Design review: a nanobody against an LmbE family protein from Actinomycetes

The most distinctive residue of this site is a tryptophan on a target loop, followed four positions later by a methionine. Around them lie a helix carrying a second methionine and a patch with two neighbouring aspartates. The target is an LmbE family protein, possibly one domain of it; the binder is a nanobody of 118 residues. Every structure and every ranking below comes from computation, not measurement, so experiments could tell a different story.

Target sequence: MAAQLLPIPTDWQTALVLVAHPDDPEYGMAAAVARWTGEGRRVVYALASSGERGIEGLSPAECGPLREAEQRASASIVGVDEVEFWGFPDSDIRNVPELRAKIAETVERFRPQVIVSLFGGPEWAPGMPNQRDHMEFAAAVLDAYDALESPPPWLFENGPAATHGVDVEDQIDTAVHALAAHDRYLSVLDPDTPVLDQARAQIEMATAPRTDDPHGHVAGFELKRGHTG
Starting binder sequence: EVQLVESGGGLVQPGGSLRLSCAASGYTIGISTMGWYRQAPGKGREFVAAISRDGSTKYADSVKGRFTISRDNSKNTVYLQMNSLRAEDTAVYYCAANEDRLGGGVYWGQGTQVTVSS

A model of the two together, with the target as the first chain:
Amino acid sequence: MAAQLLPIPTDWQTALVLVAHPDDPEYGMAAAVARWTGEGRRVVYALASSGERGIEGLSPAECGPLREAEQRASASIVGVDEVEFWGFPDSDIRNVPELRAKIAETVERFRPQVIVSLFGGPEWAPGMPNQRDHMEFAAAVLDAYDALESPPPWLFENGPAATHGVDVEDQIDTAVHALAAHDRYLSVLDPDTPVLDQARAQIEMATAPRTDDPHGHVAGFELKRGHTG
Amino acid sequence: EVQLVESGGGLVQPGGSLRLSCAASGYTIGISTMGWYRQAPGKGREFVAAISRDGSTKYADSVKGRFTISRDNSKNTVYLQMNSLRAEDTAVYYCAANEDRLGGGVYWGQGTQVTVSS
Repeated sequence: MAAQLLPIPTDWQTALVLVAHPDDPEYGMAAAVARWTGEGRRVVYALASSGERGIEGLSPAECGPLREAEQRASASIVGVDEVEFWGFPDSDIRNVPELRAKIAETVERFRPQVIVSLFGGPEWAPGMPNQRDHMEFAAAVLDAYDALESPPPWLFENGPAATHGVDVEDQIDTAVHALAAHDRYLSVLDPDTPVLDQARAQIEMATAPRTDDPHGHVAGFELKRGHTG
Repeated sequence: EVQLVESGGGLVQPGGSLRLSCAASGYTIGISTMGWYRQAPGKGREFVAAISRDGSTKYADSVKGRFTISRDNSKNTVYLQMNSLRAEDTAVYYCAANEDRLGGGVYWGQGTQVTVSS
């Protein structure tokens, strides 16, 4: 039943990925991004924060630039040349007019046909809560989108209730390396597991086949706004 | 390959106890929220228990006080101790892993059958 995901539309050139923190694109989106850029499309990353509170033992002033560098290295691996960091506070992202204005300004500047953002619901599954920064940011993206005069045709979230999919079988290794580019972050997160092994485990879980065919790796997206949705 | 493999299910009398195990391979459970879910014939999958990365636990109301979720990160294993079992606990029990960052999603195990015969 759930194996019948619709294909992502193909009649577009520019996608804007709107996320909260470094590594957000890598877990569920980077395989699809690698496919899109490999097909000659333009993908832009915009991040609300620099993840500056994300490494135990580093001050925000030390951590922010480090994680920005990791995100840029990751983006380069998947063919993304344009990465922005907006300077909103990590661990305290709020759906406020300033954030909504930044989203709107960025959408108007890049004029994407596709927006991809992070999951904003309260739980990934019952008992498995979503983080507050993600819920606040996703709400801001939806509110900003709804206020646009000429919104992009499609807005997707990467989350548990996928309606559309991208076949990513050929992009798994690229996505693994893109996540592994967050070298310092992952080495602190799980010091006992080599960074590349951590990355492979996470990408395999995020793109797991939806059928019993072991070669059916898929990146899933939920259409939140726009055509046919 | 990432696998979550449940074991410890079986047939038990009402009032009995079982301990389910979920052994993970290719994945480190200590960095995730781990959970147990169950699905009875003809019903949807329902939440049973979860344990977050920091050790905090949550339980469905129907099992609170009877079931205990725990983890042993050194064995890469999560457990569900089920006491005072009732016929309505009969179901296939699934282990699940969730990374709380974007794109982690929920990964499910194969399931193990628990049957409580009255």

Numbers run sequentially along each chain and follow no antibody scheme. On the target, the tryptophan is Trp124, the loop methionine Met128, the helix methionine Met205, and the aspartates Asp23 and Asp24. In the starting model, binder Val106 and Asn98 in CDR3 and Thr33 in CDR1 rest against the loop, with Val106 reaching both Trp124 and Met128. Binder Tyr27 (CDR1) and Tyr107 (CDR3) cover Met205, and binder Arg101 (CDR3) forms a salt bridge with Asp23. Framework residues Tyr37 and Phe47 press on target Pro126. Each candidate is built from the incumbent, the best design so far, and replaces it only by ranking better.

1. The first candidate makes one CDR3 swap, Leu102Lys. Predicted affinity increases by a large margin, and the candidate becomes the incumbent. Leu102 only grazes target Asp24, Tyr27 and Trp124, whereas Lys102 lies firmly against Tyr27. A likely reason is charge: a positive side chain suits a neighbourhood containing Asp23 and Asp24 better than a greasy one. The backbone of binder Arg101 also gains a hydrogen bond to target Gln131.

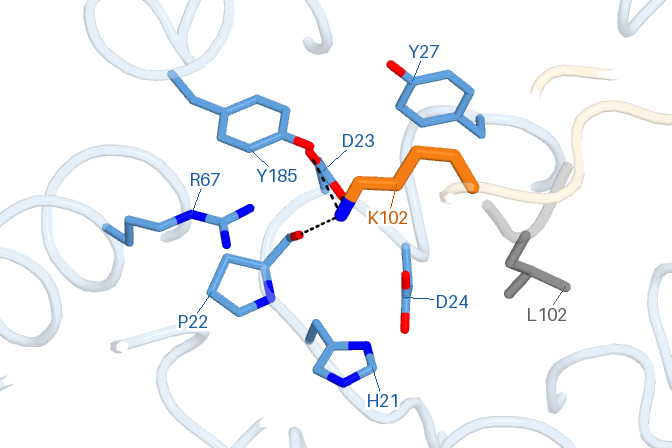
Leu102Lys on the binder, old side chain gray and new one orange, with target residues including Asp23, Asp24, Tyr27 and Tyr185 in blue; the old binder is laid onto the new pose. Throughout, dashed lines are the polar contacts of just the one model drawn; the discussion ignores those that don't recur across predictions.

2. Two CDR3 swaps come together here, Lys102Leu and Val106Ile. The pair brings a large predicted loss, so the incumbent stays. Leu102 falls back to slight contact with target Tyr27 and Trp124, while Ile106 keeps Met128 but gives up Trp124. Binder Thr28 also loses a hydrogen bond to target Thr193. The first swap simply undoes the previous gain, which probably accounts for much of the drop; what Val106Ile adds cannot be separated.

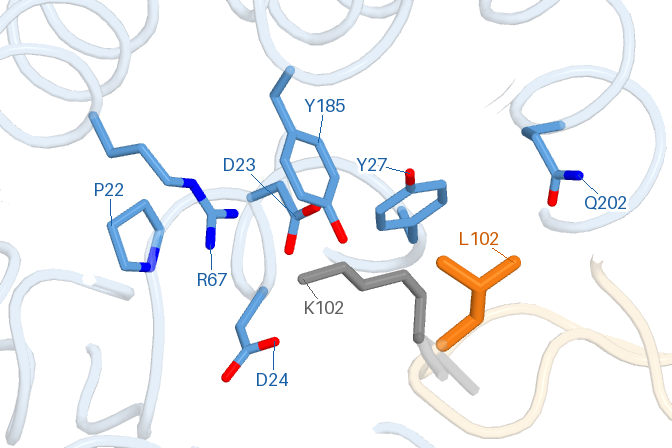
Lys102Leu on the binder, with target residues including Asp23, Asp24, Tyr27 and Tyr185.

3. Asn98Leu, in CDR3, is the next swap. It is predicted to be strongly damaging, and the incumbent is kept. Both side chains sit against target Met128, and binder Glu99 even gains contact and a hydrogen bond with target Gln202. The listed contacts therefore don't explain the loss. The change from polar to apolar may matter, but that is only an inference.

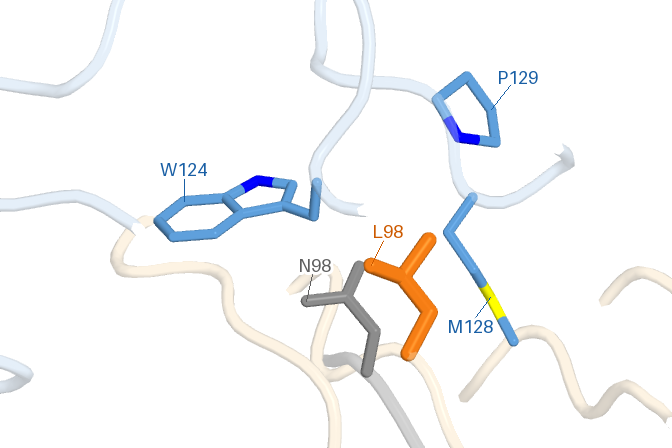
Asn98Leu on the binder, with target residues Trp124, Met128 and Pro129.

4. This candidate pairs Glu99Asn with Gly105Gln, both in CDR3. It ranks better and becomes the incumbent. Glu99 had only brushed target Tyr27 and Gln202; Asn99 hydrogen-bonds to Gln202. Gly105 had little beyond a light touch on Trp124, while the Gln105 side chain hydrogen-bonds to the target backbone at Met205, Ala206 and Ala208 and rests on Ala206. The added polar contacts plausibly help, though the two swaps were never tried apart.

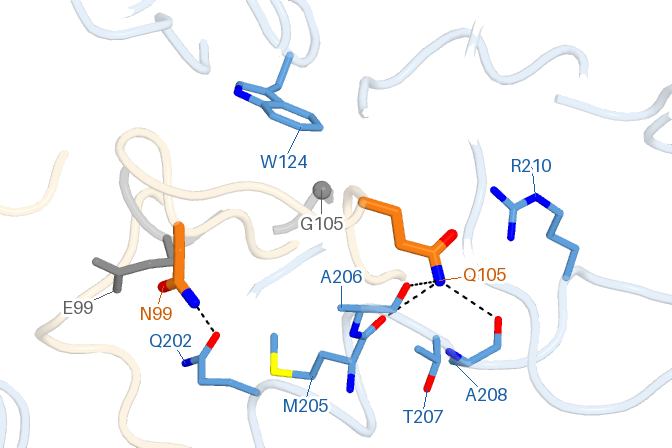
Glu99Asn and Gly105Gln on the binder, with target residues including Gln202, Met205, Ala206 and Ala208.

5. Tyr27Phe in CDR1 is combined with Gly103Asn in CDR3. Predicted affinity holds about level, and the incumbent stays. Phe27 keeps the contact with target Met205, presumably because it keeps the aromatic ring. Asn103 adds a backbone hydrogen bond to Trp124 and a side-chain one to the backbone of Gln131, but binder Thr28 loses its packing on Asp190 and binder Asn98 its packing on Trp124. Gains and losses may offset one another.

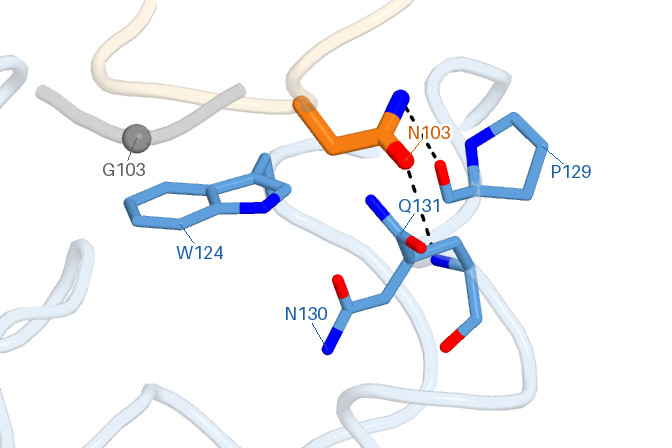
Gly103Asn on the binder, with target residues Trp124, Pro129, Asn130 and Gln131; the old binder is laid onto the new pose.

6. Tyr107Leu, near the end of CDR3, is tried alone. The swap is predicted to be tolerated, ranking about even with the incumbent, which is retained. Tyr107 covers target Met205 and Ala208; Leu107 keeps Met205 only. Elsewhere, binder Arg53 and Gln105 gain hydrogen bonds to the target backbone at Leu189 and Gly159, while binder Val2 loses Met205. An apolar side chain apparently suffices beside the methionine.

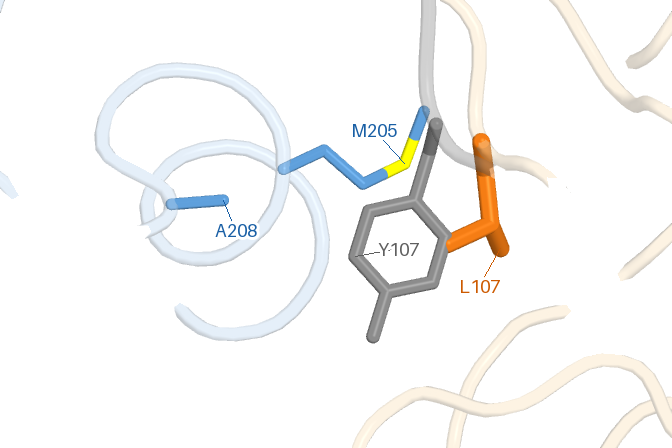
Tyr107Leu on the binder, with target residues Met205 and Ala208.

7. The swap is Ala96Val, at the start of CDR3. The candidate ranks far worse, leaving the incumbent in place. Neither side chain does more than skim target Met128, and the one listed loss is binder Asn98's packing on Trp124. That seems too little to explain so large a drop, though the extra bulk of valine may be poorly accommodated.

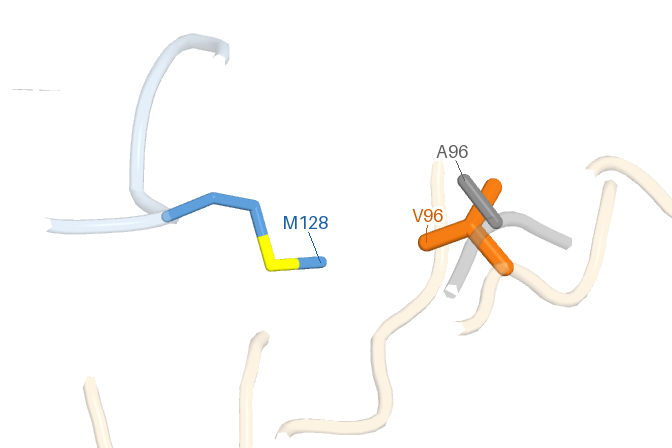
Ala96Val on the binder, with target residue Met128.

8. Ala96Arg puts a long, charged side chain at the same CDR3 position. A large predicted loss follows, and the incumbent carries on. Where Ala96 lightly meets target Met128, the arginine variant yields no placement on the target that can be trusted, so its contacts cannot be read. Size, charge or both could be at fault.

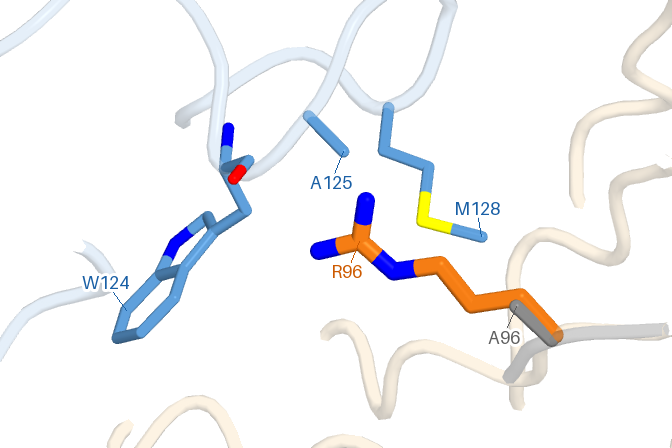
Ala96Arg on the binder, with target residues Trp124, Ala125 and Met128; the variant is laid onto the earlier design's pose.

9. Ala50Asn in CDR2 and Gly103Val in CDR3 are made together. Predicted affinity decreases sharply, so the incumbent stays. On paper both positions gain: Ala50 packs on target Gly127, while Asn50 hydrogen-bonds to that residue's backbone, and Gly103's faint contacts become firm packing of Val103 on Trp124 and Asn158. The contacts do not explain the result, and the blame cannot be divided between the swaps.

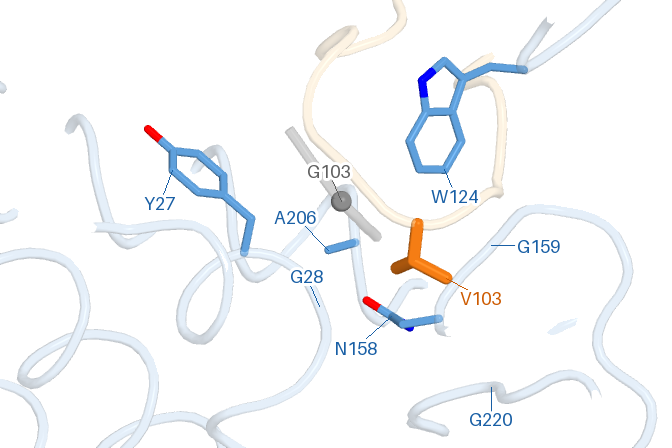
Gly103Val on the binder, with target residues including Tyr27, Trp124, Asn158 and Gly159.

10. Val106Asp changes the CDR3 residue that faces the tryptophan loop. It is predicted to be highly damaging, and the incumbent remains. Val106 packs on target Trp124 and Met128; with Asp106 the model finds no dependable pose. A negative charge is probably a poor match for these largely apolar side chains.

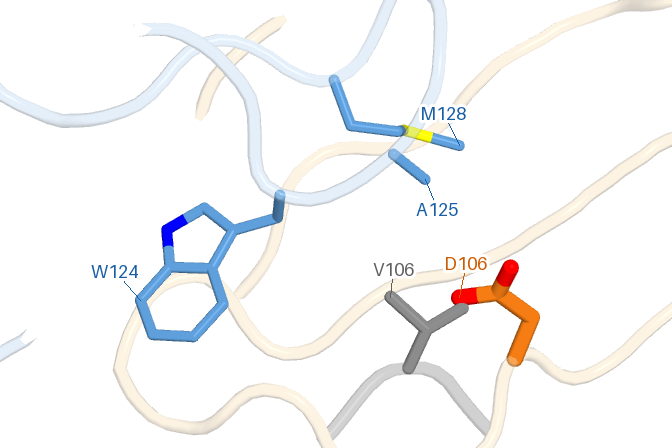
Val106Asp on the binder, with target residues Trp124, Ala125 and Met128.

11. Tyr27Ile, in CDR1, removes an aromatic ring. The candidate ranks far worse and is set aside. Tyr27 packs on target Met205, but Ile27 holds no lasting contact with the target, and binder Val2 loses Glu204. Since phenylalanine kept the Met205 contact in the earlier pair, the ring is the likely requirement here.

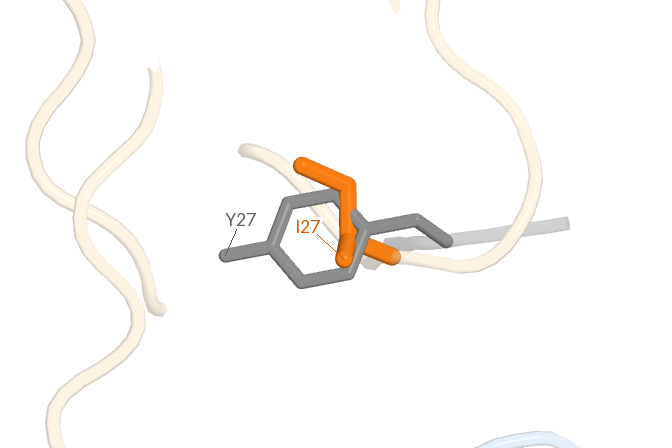
Tyr27Ile on the binder; no target residue is drawn.

12. Ala96Leu returns to the start of CDR3. Again there is a large predicted loss, and the incumbent holds. Leu96 actually gains packing on target Met128, but binder Val106 loses that same methionine and binder Ile31 loses Leu189. The larger side chain may be displacing better-placed neighbours.

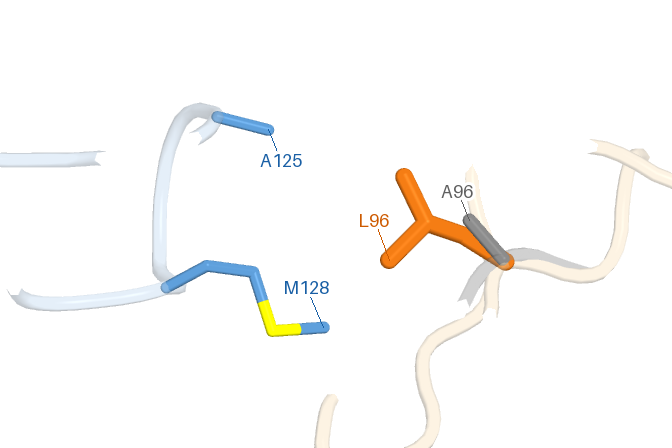
Ala96Leu on the binder, with target residues Ala125 and Met128.

13. Lys102Val and Gly103Ala, adjacent in CDR3, are swapped together. The pair ranks worse, and the incumbent is unchanged. In the current model Lys102 has a salt bridge with target Asp23, a hydrogen bond to Tyr185 and packing on Tyr27; Val102 retains only the packing. Ala103, like Gly103, makes only light contacts. Losing the positive charge is a reasonable suspect, but Gly103Ala may contribute.

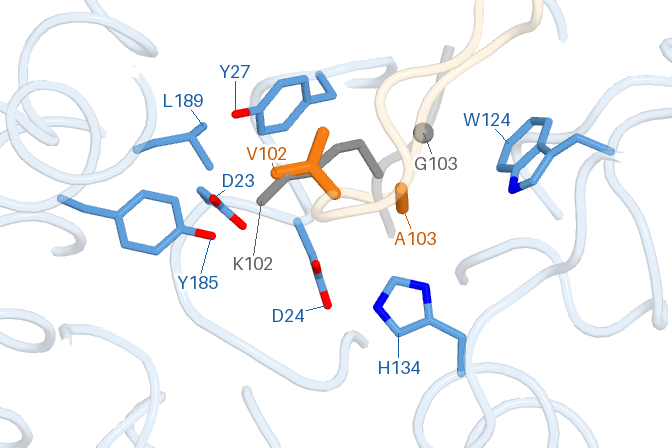
Lys102Val and Gly103Ala on the binder, with target residues including Asp23, Asp24, Tyr27 and Tyr185.

14. Gly35Ala adds a single methyl group in CDR1. Predicted affinity decreases, and the incumbent stays. Both residues merely skirt target Met128, yet binder Thr33 loses Met128 and binder Asn98 loses Trp124, while binder Ile31 gains Asp190. Even this small increase in size may disturb the residues that meet the loop.

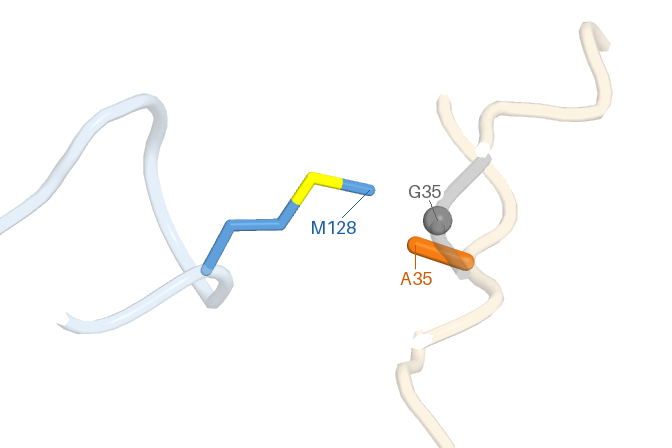
Gly35Ala on the binder, with target residue Met128.

15. Arg101Ala shortens a CDR3 side chain. The swap is predicted to be advantageous, and this candidate becomes the incumbent. The backbone of Arg101 hydrogen-bonds to target Gln131; Ala101 instead packs on Asn130 and makes a backbone bond to His134, while the backbone of binder Asp100 takes up Gln131. Binder Gln105 also gains packing on Arg210. These gains come despite the loss of Lys102's salt bridge with Asp23, so the smaller residue may simply let the loop settle better.

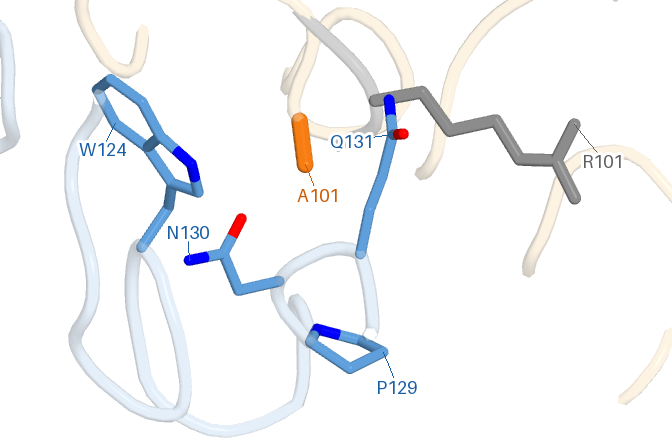
Arg101Ala on the binder, with target residues Trp124, Pro129, Asn130 and Gln131.

16. Tyr107Asp places an acid near the end of CDR3. It ranks far worse, and the incumbent stands. Tyr107 packs on target Met205 and Ala208, whereas the aspartate variant gives no reliable pose. As leucine was tolerated here, the charge is the more likely problem than the missing ring.

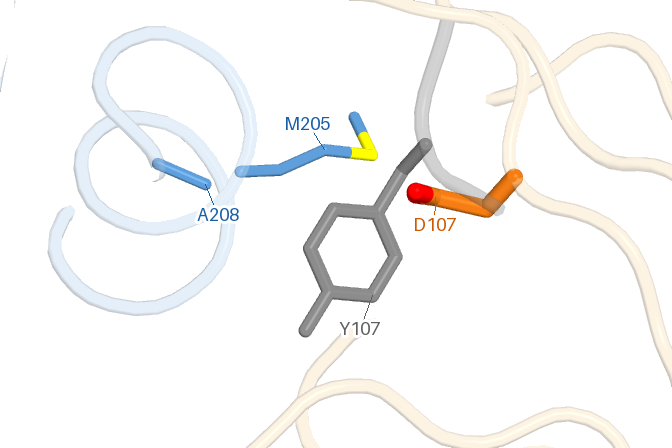
Tyr107Asp on the binder, with target residues Met205 and Ala208.

The overall best is therefore the candidate from paragraph 15, which carries Leu102Lys, Glu99Asn, Gly105Gln and Arg101Ala and ranks far better than the starting design.

Final binder sequence: EVQLVESGGGLVQPGGSLRLSCAASGYTIGISTMGWYRQAPGKGREFVAAISRDGSTKYADSVKGRFTISRDNSKNTVYLQMNSLRAEDTAVYYCAANNDAKGGQVYWGQGTQVTVSS

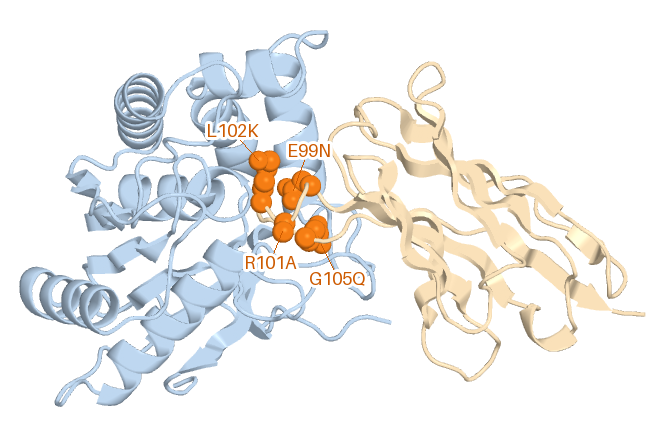
The whole final complex, target in pale blue and binder in pale orange, with side chains that differ from the start as orange spheres.

What this target wants from a binder, as far as the predictions go, is a CDR3 that matches each patch in kind. Position 102 favors lysine: it lies on target Tyr27 and hydrogen-bonds to Tyr185 in the final model, and leucine ranks far lower. Beside it, alanine at 101 is preferred to arginine. Asparagine at 99 and glutamine at 105 are favored as a pair, reaching Gln202 and the backbone around Met205 to Ala208; their separate worth is unknown.

Against Trp124 and Met128, the predictions favor valine at 106 and asparagine at 98, and they disfavor aspartate at 106 and leucine at 98. Isoleucine at 106 remains unresolved. Over Met205, position 27 wants an aromatic side chain, and position 107 accepts tyrosine or leucine but not aspartate.

Small residues matter behind these contacts. Alanine at 96 outranks valine, leucine and arginine, and glycine at 35 outranks alanine. Positions 50 and 103 were changed only in pairs, so their preferences stay open. Framework Val2, Tyr37 and Phe47, along with Thr28, Ile31 and Thr33 in CDR1, also touch the target in the final model, but none was varied. Above all, the predictions advise against acids facing the methionines and added bulk at 96, and they caution that a new contact does not by itself mean a better rank.